Student: The target is a cytoplasmic protein from a candidate division WOR-3 bacterium, and the binder is a nanobody.
Target sequence: MKKVALFTFNTDPVAFAHALLNAIEMRAKGWDAKVVIEGDSVKFVSLLRNETKPFADVWRRARDTGAIDCVCKACARKAGVEPAAIEQDLMLCSEMNGHPSMARFMEQGYEVVVV
Starting design: EVQLLESGGGLVQPGGSLRLSCAASGRTTRLLSSAWFRQAPGKERELVSEITRTGSISYADSVKGRFTISRDNSKNTLYLQMNSLKPEDTAVYYCNAVFRDDASNEDYWGQGTLVTVSS

Structure prediction before any mutation:
């Protein structure tokens, strides 16, 4: 059973969507796959609520199956998307100077992948 | 700490039916998703069906129209009704649930229940 934490930073919507698609596939294989949303990619937490946007259905599936582990709190605050994260019942994490900790995942046996 | 226990597996002829149950116990607040997986000998574990906290359901293509997932929240029990069973459905079936705790989302797995479809 593999454990993977995908940290997203990329602001390209296709790159973000592929991180989600891979997490969904990994979870369908029974892997412990989690997505951590960071940097300017936090904008997608707000943007992909619009069901007419490309990849909105991929976002909804990843969110609603529990694949999204957390959204960076500091990044979400800076981008003004904290309310969107809270509305969608997403965790805001800040354990490393307001940001998620890759080390925490590594200590828990996750392979960390940056996208 | 959550414990998942599957039941309802057994030997059945092709075309038969079985109903699997998965009872959750322990601290079961904040369930995000529930799923059935299966693993045939020599193969990797695969998702069979999943139900989200909002009630959306998905099925693997190989079981659509034959299997039905459901959940009884009052009993903390997940079900899989398997109809029109085929030999290729033979596998150990595992219950999976994702719960949010204070720090992260946590995956829990049952020990599995064997389903054998054979003449």
């Amino acid at each position: 059973m593999k454990k993977v934490a995908l940290f997203t930073f990329n602001t390209d919507p296709v790159a973000f969507a592929h991180a989600l698609l891979n997490a969904i596939e990994m979870r369908a294989k029974g892997w412990d796959a989690k997505v951590v949303i960071e940097g300017d990619s936090v904008k997608f937490v707000s943007l992909l609520r619009n069901e007419t946007k490309p990849f909105a259905d991929v976002w909804r599936r990843a969110r609603d199956t529990g694949a999204i582990d957390c959204v960076c709190k500091a990044c979400a605050r800076k981008a003004g998307v904290e309310p969107a994260a809270i509305e969608q019942d997403l965790m805001l994490c800040s354990e490393m100077n307001g940001h998620p900790s890759m080390a925490r995942f590594m200590e828990q046996g996750y392979e960390v992948v940056v996208v | 700490e959550v414990q998942l226990l599957e039941s309802g597996g057994g030997l059945v002829q092709p075309g038969g039916s079985l109903r699997l149950s998965c009872a959750a116990s322990g601290r079961t607040t904040r369930l995000l998703s529930s799923a059935w997986f299966r693993q045939a000998p020599g193969k990797e574990r695969e998702l069979v069906s999943e139900i989200t906290r909002t009630g959306s359901i998905s099925y693997a293509d190989s079981v659509k129209g034959r299997f039905t997932i459901s959940r009884d929240n009052s009993k903390n029990t997940l079900y899989l009704q398997m109809n029109s069973l085929k030999p290729e459905d033979t596998a150990v079936y595992y219950c999976n649930a994702v719960f949010r705790d204070d720090a992260s989302n946590e995956d829990y797995w049952g020990q599995g229940t064997l389903v054998t479809v054979s003449s």

Tutor: The structures here are computer models, and each change's effect on binding is judged from a model's own scoring of the interface, not from an experiment.

Student: The first trial is S to Y at position 104, counting straight along the chain. S104 sits in CDR3, in loose contact with the target's K34, D69 and M91. Predict the consequence for target engagement.

Tutor: Probably much weaker engagement, so the starting design remains the running best. The model finds no reliable placement for Y104, so there are no new contacts to read. Y is far larger than S, and a likely reason is that this spot lacks room for it.

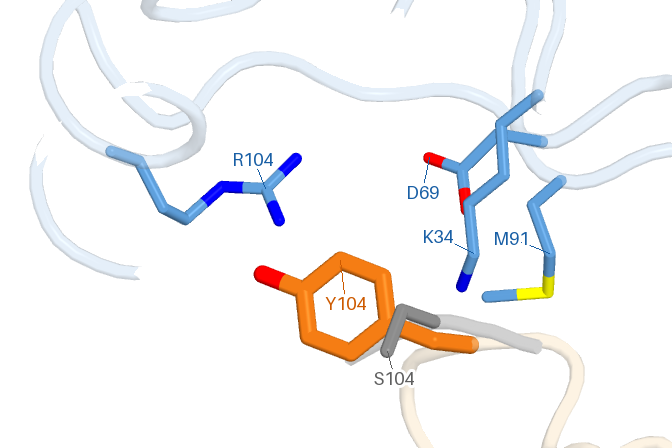
S to Y at position 104, with the old side chain gray, the new one orange and the target's K34, D69, M91 and R104 blue. Dashes in these pictures mark polar contacts in a single prediction; the text counts only contacts that most of the models share.

Student: The next trial makes three changes: T to H at position 54 in CDR2, and A to Y at 103 and N to Y at 105, both in CDR3. T54 lightly touches the target's D64, and A103 its M91 and R104. N105 does more: its backbone hydrogen-bonds to K34 and D69, and its side chain to the backbone of G66 and I68. Do these changes favour binding or disfavour it?

Tutor: They disfavour it, strongly, by the prediction. The running best stays as it was. No trustworthy pose emerges, and the three effects can't be separated. One plausible contributor is N105, since Y can't reproduce the compact amide side chain that bonds to G66 and I68.

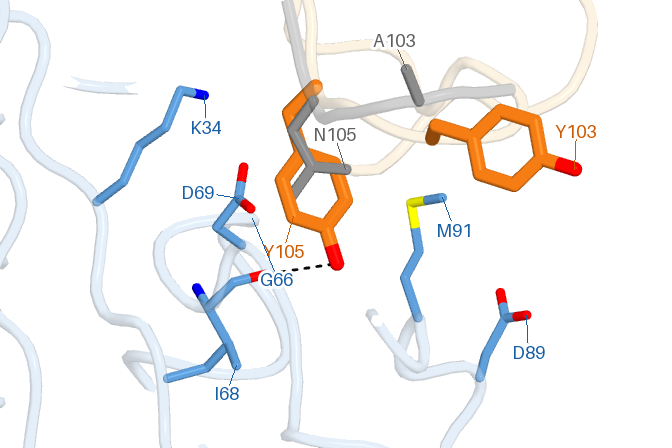
N to Y at position 105 and A to Y at position 103, near the target's K34, G66, I68, D69, D89 and M91.

Student: Now R to K at position 30 and S to P at 33, both in CDR1, with D to S at 102 in CDR3. R30 forms a salt bridge with the target's D89. S33 packs against T65 and hydrogen-bonds to its backbone, while D102 only grazes M91. Is this variant a stronger or weaker binder than the running best?

Tutor: Much weaker, as predicted, and it is not carried forward. The model can't settle how the new residues sit. K30 keeps the positive charge, so lost charge there is not an obvious culprit. P33 can't offer the hydroxyl that S33 used, which may matter, but the trial doesn't isolate it.

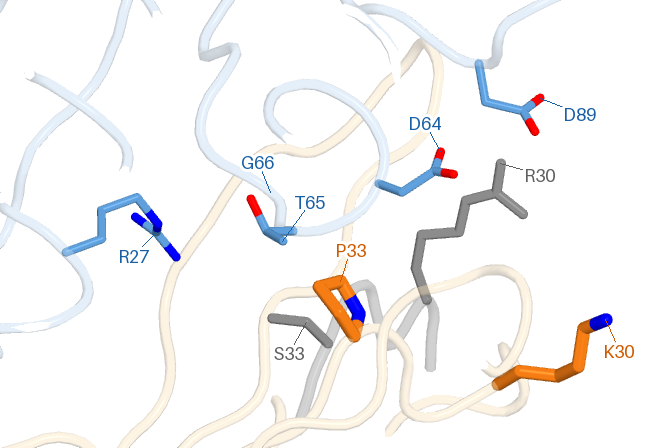
S to P at position 33 and R to K at position 30, near the target's R27, D64, T65, G66 and D89.

Student: The next trial combines T to V at position 54 in CDR2 with V to F at 98 and S to K at 104 in CDR3. T54 lightly meets the target's D64, V98 sits loosely by R27, T65 and G66, and S104 is near K34, D69 and M91. Does the variant still hold onto the target as well as before?

Tutor: No, it is expected to hold on far less well, and the starting design is still the running best. Again there is no dependable pose. K104 would bring a positive charge close to the target's own K34, which could repel it, though any of the three changes might be responsible.

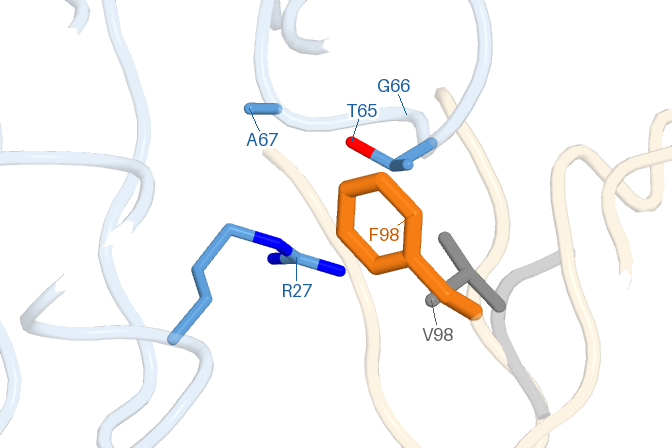
V to F at position 98, laid onto the earlier design's pose, near the target's R27, T65, G66 and A67.

Student: Next is a single change, R to P at position 100 in CDR3. R100 forms a salt bridge with the target's D89, hydrogen-bonds to that residue's backbone, and packs on D89 and M91. What is the likely consequence for engagement?

Tutor: Probably much weaker engagement, so the change is dropped. The model offers no firm placement for P100. The simplest inference is that P has no charge to pair with D89 and no side-chain group to replace the hydrogen bond.

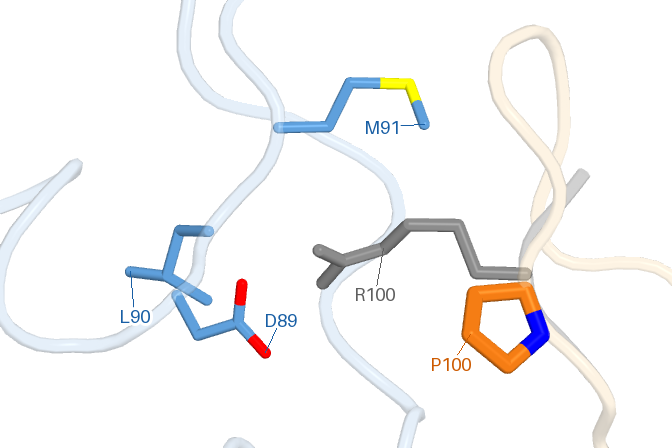
R to P at position 100, laid onto the earlier design's pose, near the target's D89, L90 and M91.

Student: Then T to I at position 52 in CDR2, together with N to Q at 105 in CDR3. T52 packs on the target's D64. N105 still has its backbone bonds to K34 and D69 and its side-chain bonds to the backbone of G66 and I68. Favourable or not?

Tutor: Unfavourable, by a plain margin in the prediction, and the running best is unchanged. I52 packs on both D64 and T65, and Q105 keeps its bonds to K34, G66 and I68 but loses the one to D69. Elsewhere, R100 gains packing on L90 and E50 loses its packing on T65. The longer Q may shift the loop enough to cost the D69 bond, but the two changes aren't separated.

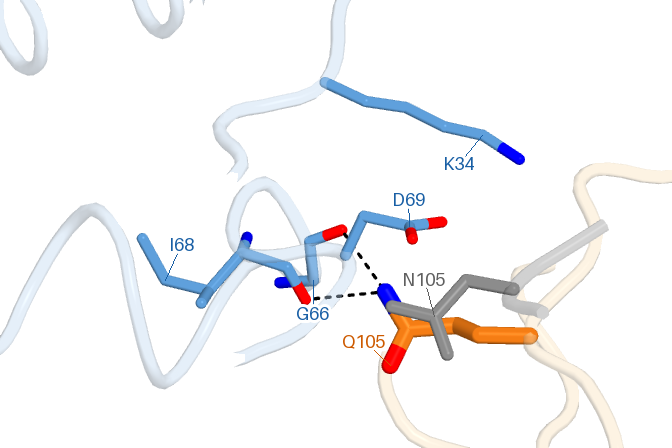
N to Q at position 105, near the target's K34, G66, I68 and D69.

Student: Position 100 comes up again, now R to Y. The old residue is the same R100, paired with the target's D89 and packed against D89 and M91. Would this be a stronger or weaker binder than the running best?

Tutor: Much weaker, the model predicts, and the change is not kept. No confident arrangement appears for Y100. Y could offer an aromatic surface, but it is neutral, so the salt bridge with D89 can't form, which is probably a large part of the loss.

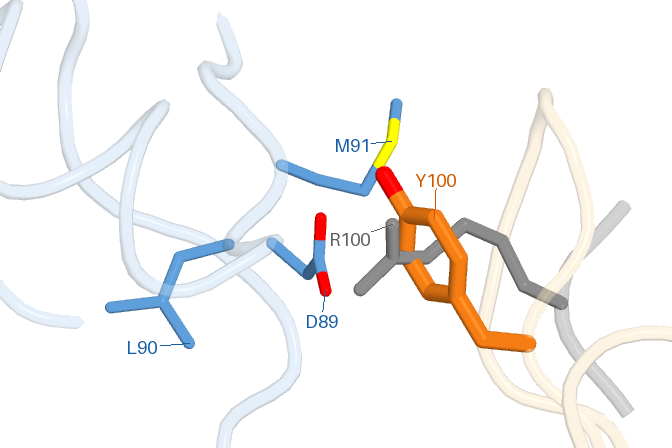
R to Y at position 100, near the target's D89, L90 and M91.

Student: Two neighbours in CDR3 change next: A to R at position 103 and S to G at 104. A103 lightly touches the target's M91 and R104, and S104 sits near K34, D69 and M91. Does the variant hold on as well as before?

Tutor: Yes, and better, according to the prediction. Both changes are carried forward into a new running best. Yet R103 makes only light contact with D69, M91 and R104, and G104 with D69 and M91. Those contacts don't really explain the gain, and the trial can't say which change earns it.

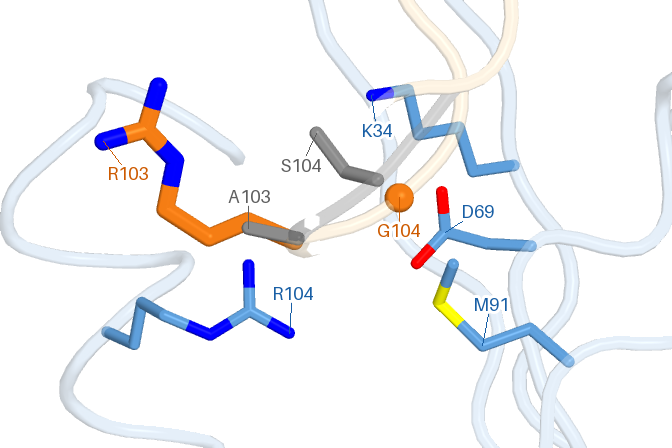
A to R at position 103 and S to G at position 104, near the target's K34, D69, M91 and R104.

Student: On that new running best, the trial is S to G at position 33 in CDR1, with V to P at 98 and D to E at 107 in CDR3. S33 packs on T65 and bonds to its backbone, and V98 rests lightly by R27, T65 and G66. D107 forms a salt bridge with the target's R27 but lies near D32, which has the same charge. What happens to engagement?

Tutor: It is probably much weaker, so all three are left out. The pose is too uncertain to yield contacts. E107 keeps D's negative charge, so lost charge there doesn't explain the drop. G33 does lose the side chain that met T65, which may contribute.

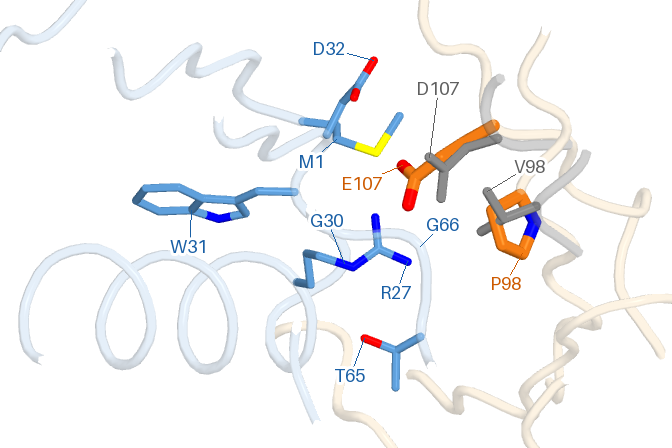
D to E at position 107 and V to P at position 98, laid onto the earlier design's pose, near the target's M1, R27, G30, W31, D32, T65 and G66.

Student: A single change follows, L to F at position 32 in CDR1. L32 packs on the target's G66. Does the change favour binding?

Tutor: It favours it, by a plain predicted margin, and F32 joins the running best. F32 packs on T65 as well as G66. T54 also gains a hydrogen bond to D64 and N105 gains packing on G66, though N105 loses its backbone bond to D69. The larger, flat aromatic side chain probably helps by covering more of this surface.

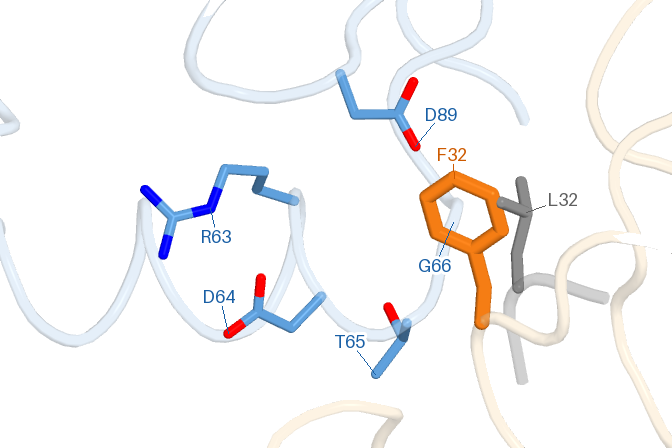
L to F at position 32, near the target's R63, D64, T65, G66 and D89.

Student: Next, V to I at position 98 and D to E at 102, both in CDR3. V98 makes light contact with R27, T65 and G66, while D102 has no steady contact with the target. Stronger or weaker than the running best?

Tutor: Weaker, by the prediction, so neither is kept. I98 now packs on R27, and E102 still has no steady partner. R53 gains a backbone-to-backbone bond with D64, but its salt bridge with D89 goes, as do E50's with R61 and N105's packing on G66. Those lost charge pairs may outweigh the local gain, whichever change causes them.

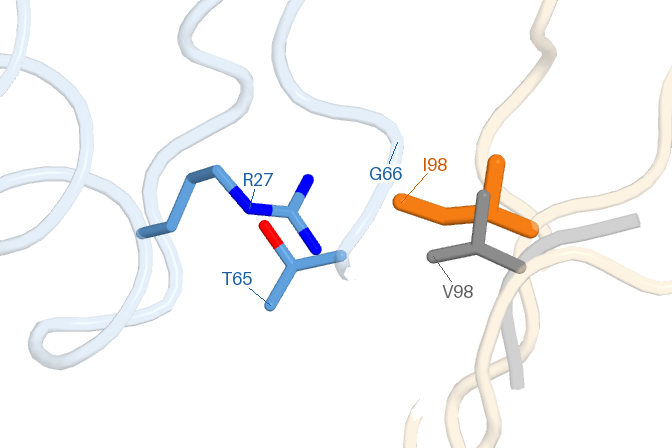
V to I at position 98, near the target's R27, T65 and G66.

Student: Now D to L at position 107 on its own. D107 has its salt bridge with R27 and its uneasy closeness to D32. Does the variant still hold onto the target as well as before?

Tutor: Yes, about equally well in the prediction, so the running best keeps D107. L107 packs on D32, and E106 gains a salt bridge with K34. E50 loses its salt bridge with R61, and R53 its bond to the backbone of Q88. Removing the negative charge gives up an attraction to R27 but also a repulsion from D32, and these may roughly cancel.

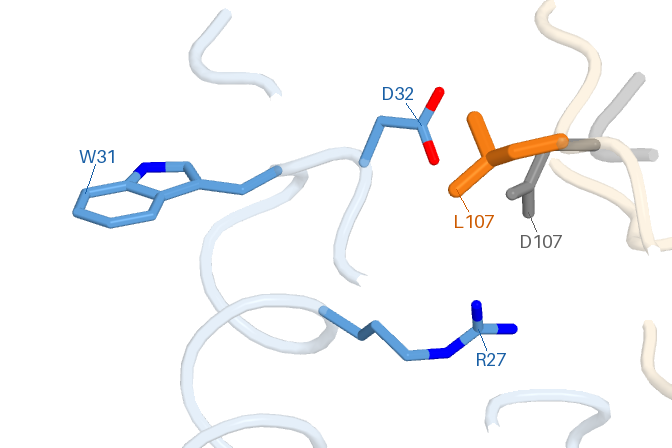
D to L at position 107, near the target's R27, W31 and D32.

Student: The next trial has F to Q at position 32 in CDR1, T to Y at 52 in CDR2 and V to Q at 98 in CDR3. F32 packs on T65 and G66, T52 packs on D64, and V98 lightly touches R27, T65 and G66. What would you predict for engagement?

Tutor: Probably much weaker engagement, and the running best stands. The model has no settled pose to show. Q32 lacks the aromatic surface that F32 lays on T65 and G66, a reasonable suspect, but the other two changes could share the blame.

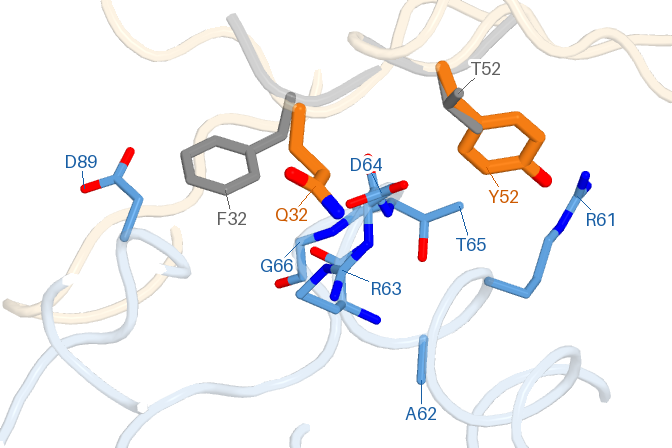
F to Q at position 32 and T to Y at position 52, laid onto the earlier design's pose, near the target's R61, A62, R63, D64, T65, G66 and D89.

Student: Then S to A at position 33 in CDR1, V to T at 98 and D to L at 107, both in CDR3. S33 packs on T65 and bonds to its backbone, V98 has its light contacts with R27, T65 and G66, and D107 pairs with R27 beside D32. Does this set favour binding or disfavour it?

Tutor: It is predicted to favour it, plainly, and all three enter the running best. A33 still packs on T65, T98 hydrogen-bonds to R27, and L107 packs on D32. T54 now packs on D64, R53 gains a backbone-to-backbone bond there, and N105 regains its backbone bond to D69. In exchange, F37 loses packing on R27, L47 its backbone bond to A28, and E50 its salt bridge with R61. L107 alone came out about even, so the gain probably needs A33, T98 or the combination.

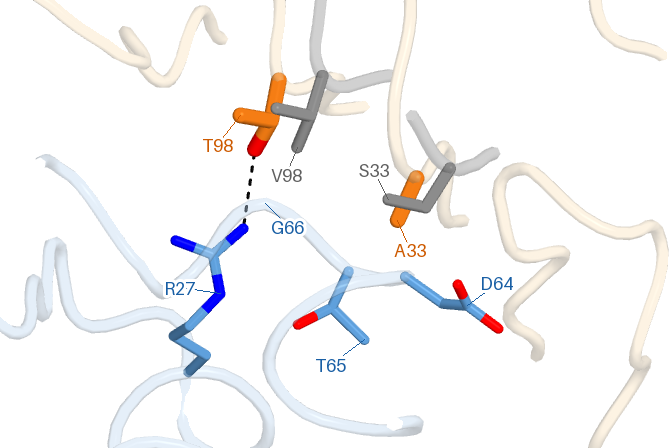
S to A at position 33 and V to T at position 98, near the target's R27, D64, T65 and G66.

Student: Next, F to Y at position 32 in CDR1 with R to W at 100 in CDR3. F32 packs on T65 and G66. R100 has its salt bridge with D89, its bond to that residue's backbone, and packing on M91. Is the result a stronger or weaker binder?

Tutor: Much weaker, by the prediction, and neither change is kept. Y32 packs on G66 and bonds to the backbone of D89, but no longer packs on T65. W100 keeps only the packing on M91. Losing R100's positive charge opposite D89 is the likeliest reason, though Y32 isn't tested alone.

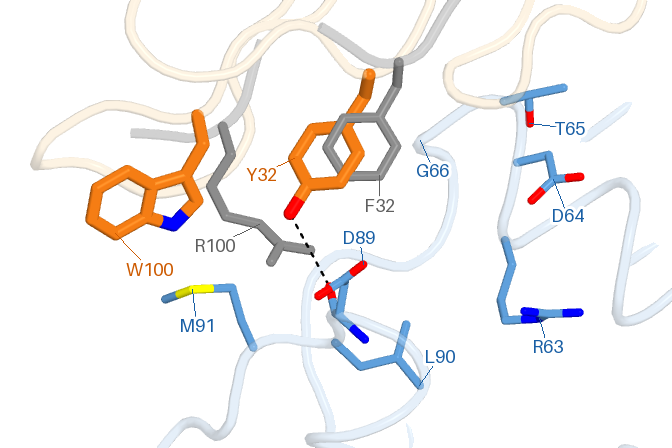
F to Y at position 32 and R to W at position 100, near the target's R63, D64, T65, G66, D89, L90 and M91.

Student: And F to K at position 32 in CDR1 with N to R at 105 in CDR3? F32 packs on T65 and G66. N105 packs on G66 too, with backbone bonds to K34 and D69 and side-chain bonds to the backbone of G66 and I68. Does the variant hold on as well?

Tutor: No, it is expected to hold on far less well, so the running best is unchanged. Neither new residue gets a reliable position. R105 is much longer than N and charged, so it probably can't fill the same compact place, but K32 may be at fault too.

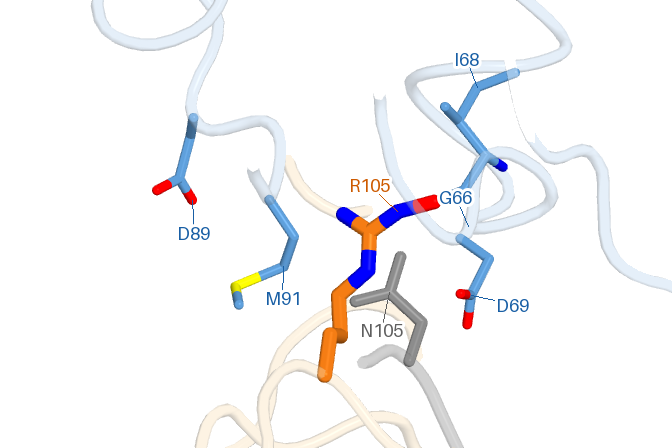
N to R at position 105, near the target's G66, I68, D69, D89 and M91.

Student: Which design is the best overall, then?

Tutor: It is the one carrying R103, G104, F32, A33, T98 and L107, predicted to be far better than the start.
Final design: EVQLLESGGGLVQPGGSLRLSCAASGRTTRLFASAWFRQAPGKERELVSEITRTGSISYADSVKGRFTISRDNSKNTLYLQMNSLKPEDTAVYYCNATFRDDRGNELYWGQGTLVTVSS

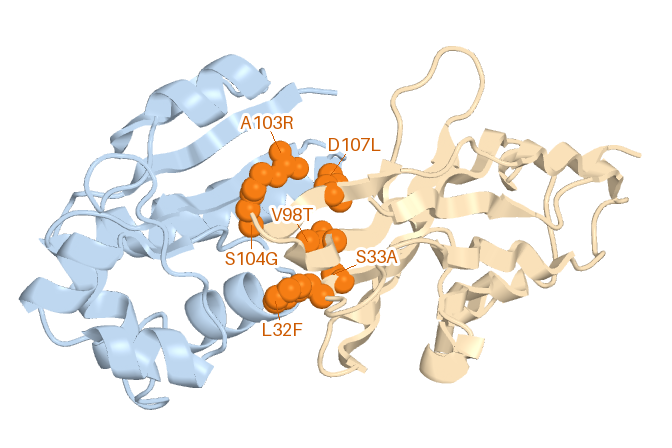
The whole final complex, with the target pale blue, the binder pale orange, and the side chains that differ from the start as orange spheres.

Student: So what does this target want from a binder?

Tutor: The predictions favor a positive charge facing D89, above all R100: P and Y each fail badly there alone, and W fails alongside Y32. R30 and R53 also pair with D89 in the final model. At position 105 they favor a compact, polar N that bonds along K34, G66, I68 and D69; Q, Y and R all come out worse, though always with other changes.

At position 32, a flat aromatic side chain suits T65 and G66. F beats L in a clean comparison, while Q, K and Y appear only in weaker combinations. Position 33 accepts a small A against T65, and 98 accepts T, which bonds to R27, but both arrive in a group. L107 is tolerated beside D32 without clear benefit of its own.

What to avoid is a large side chain at 104, where Y alone is costly, and any neutral replacement for R100. G104 with R103 looks favourable, for reasons the contacts leave open.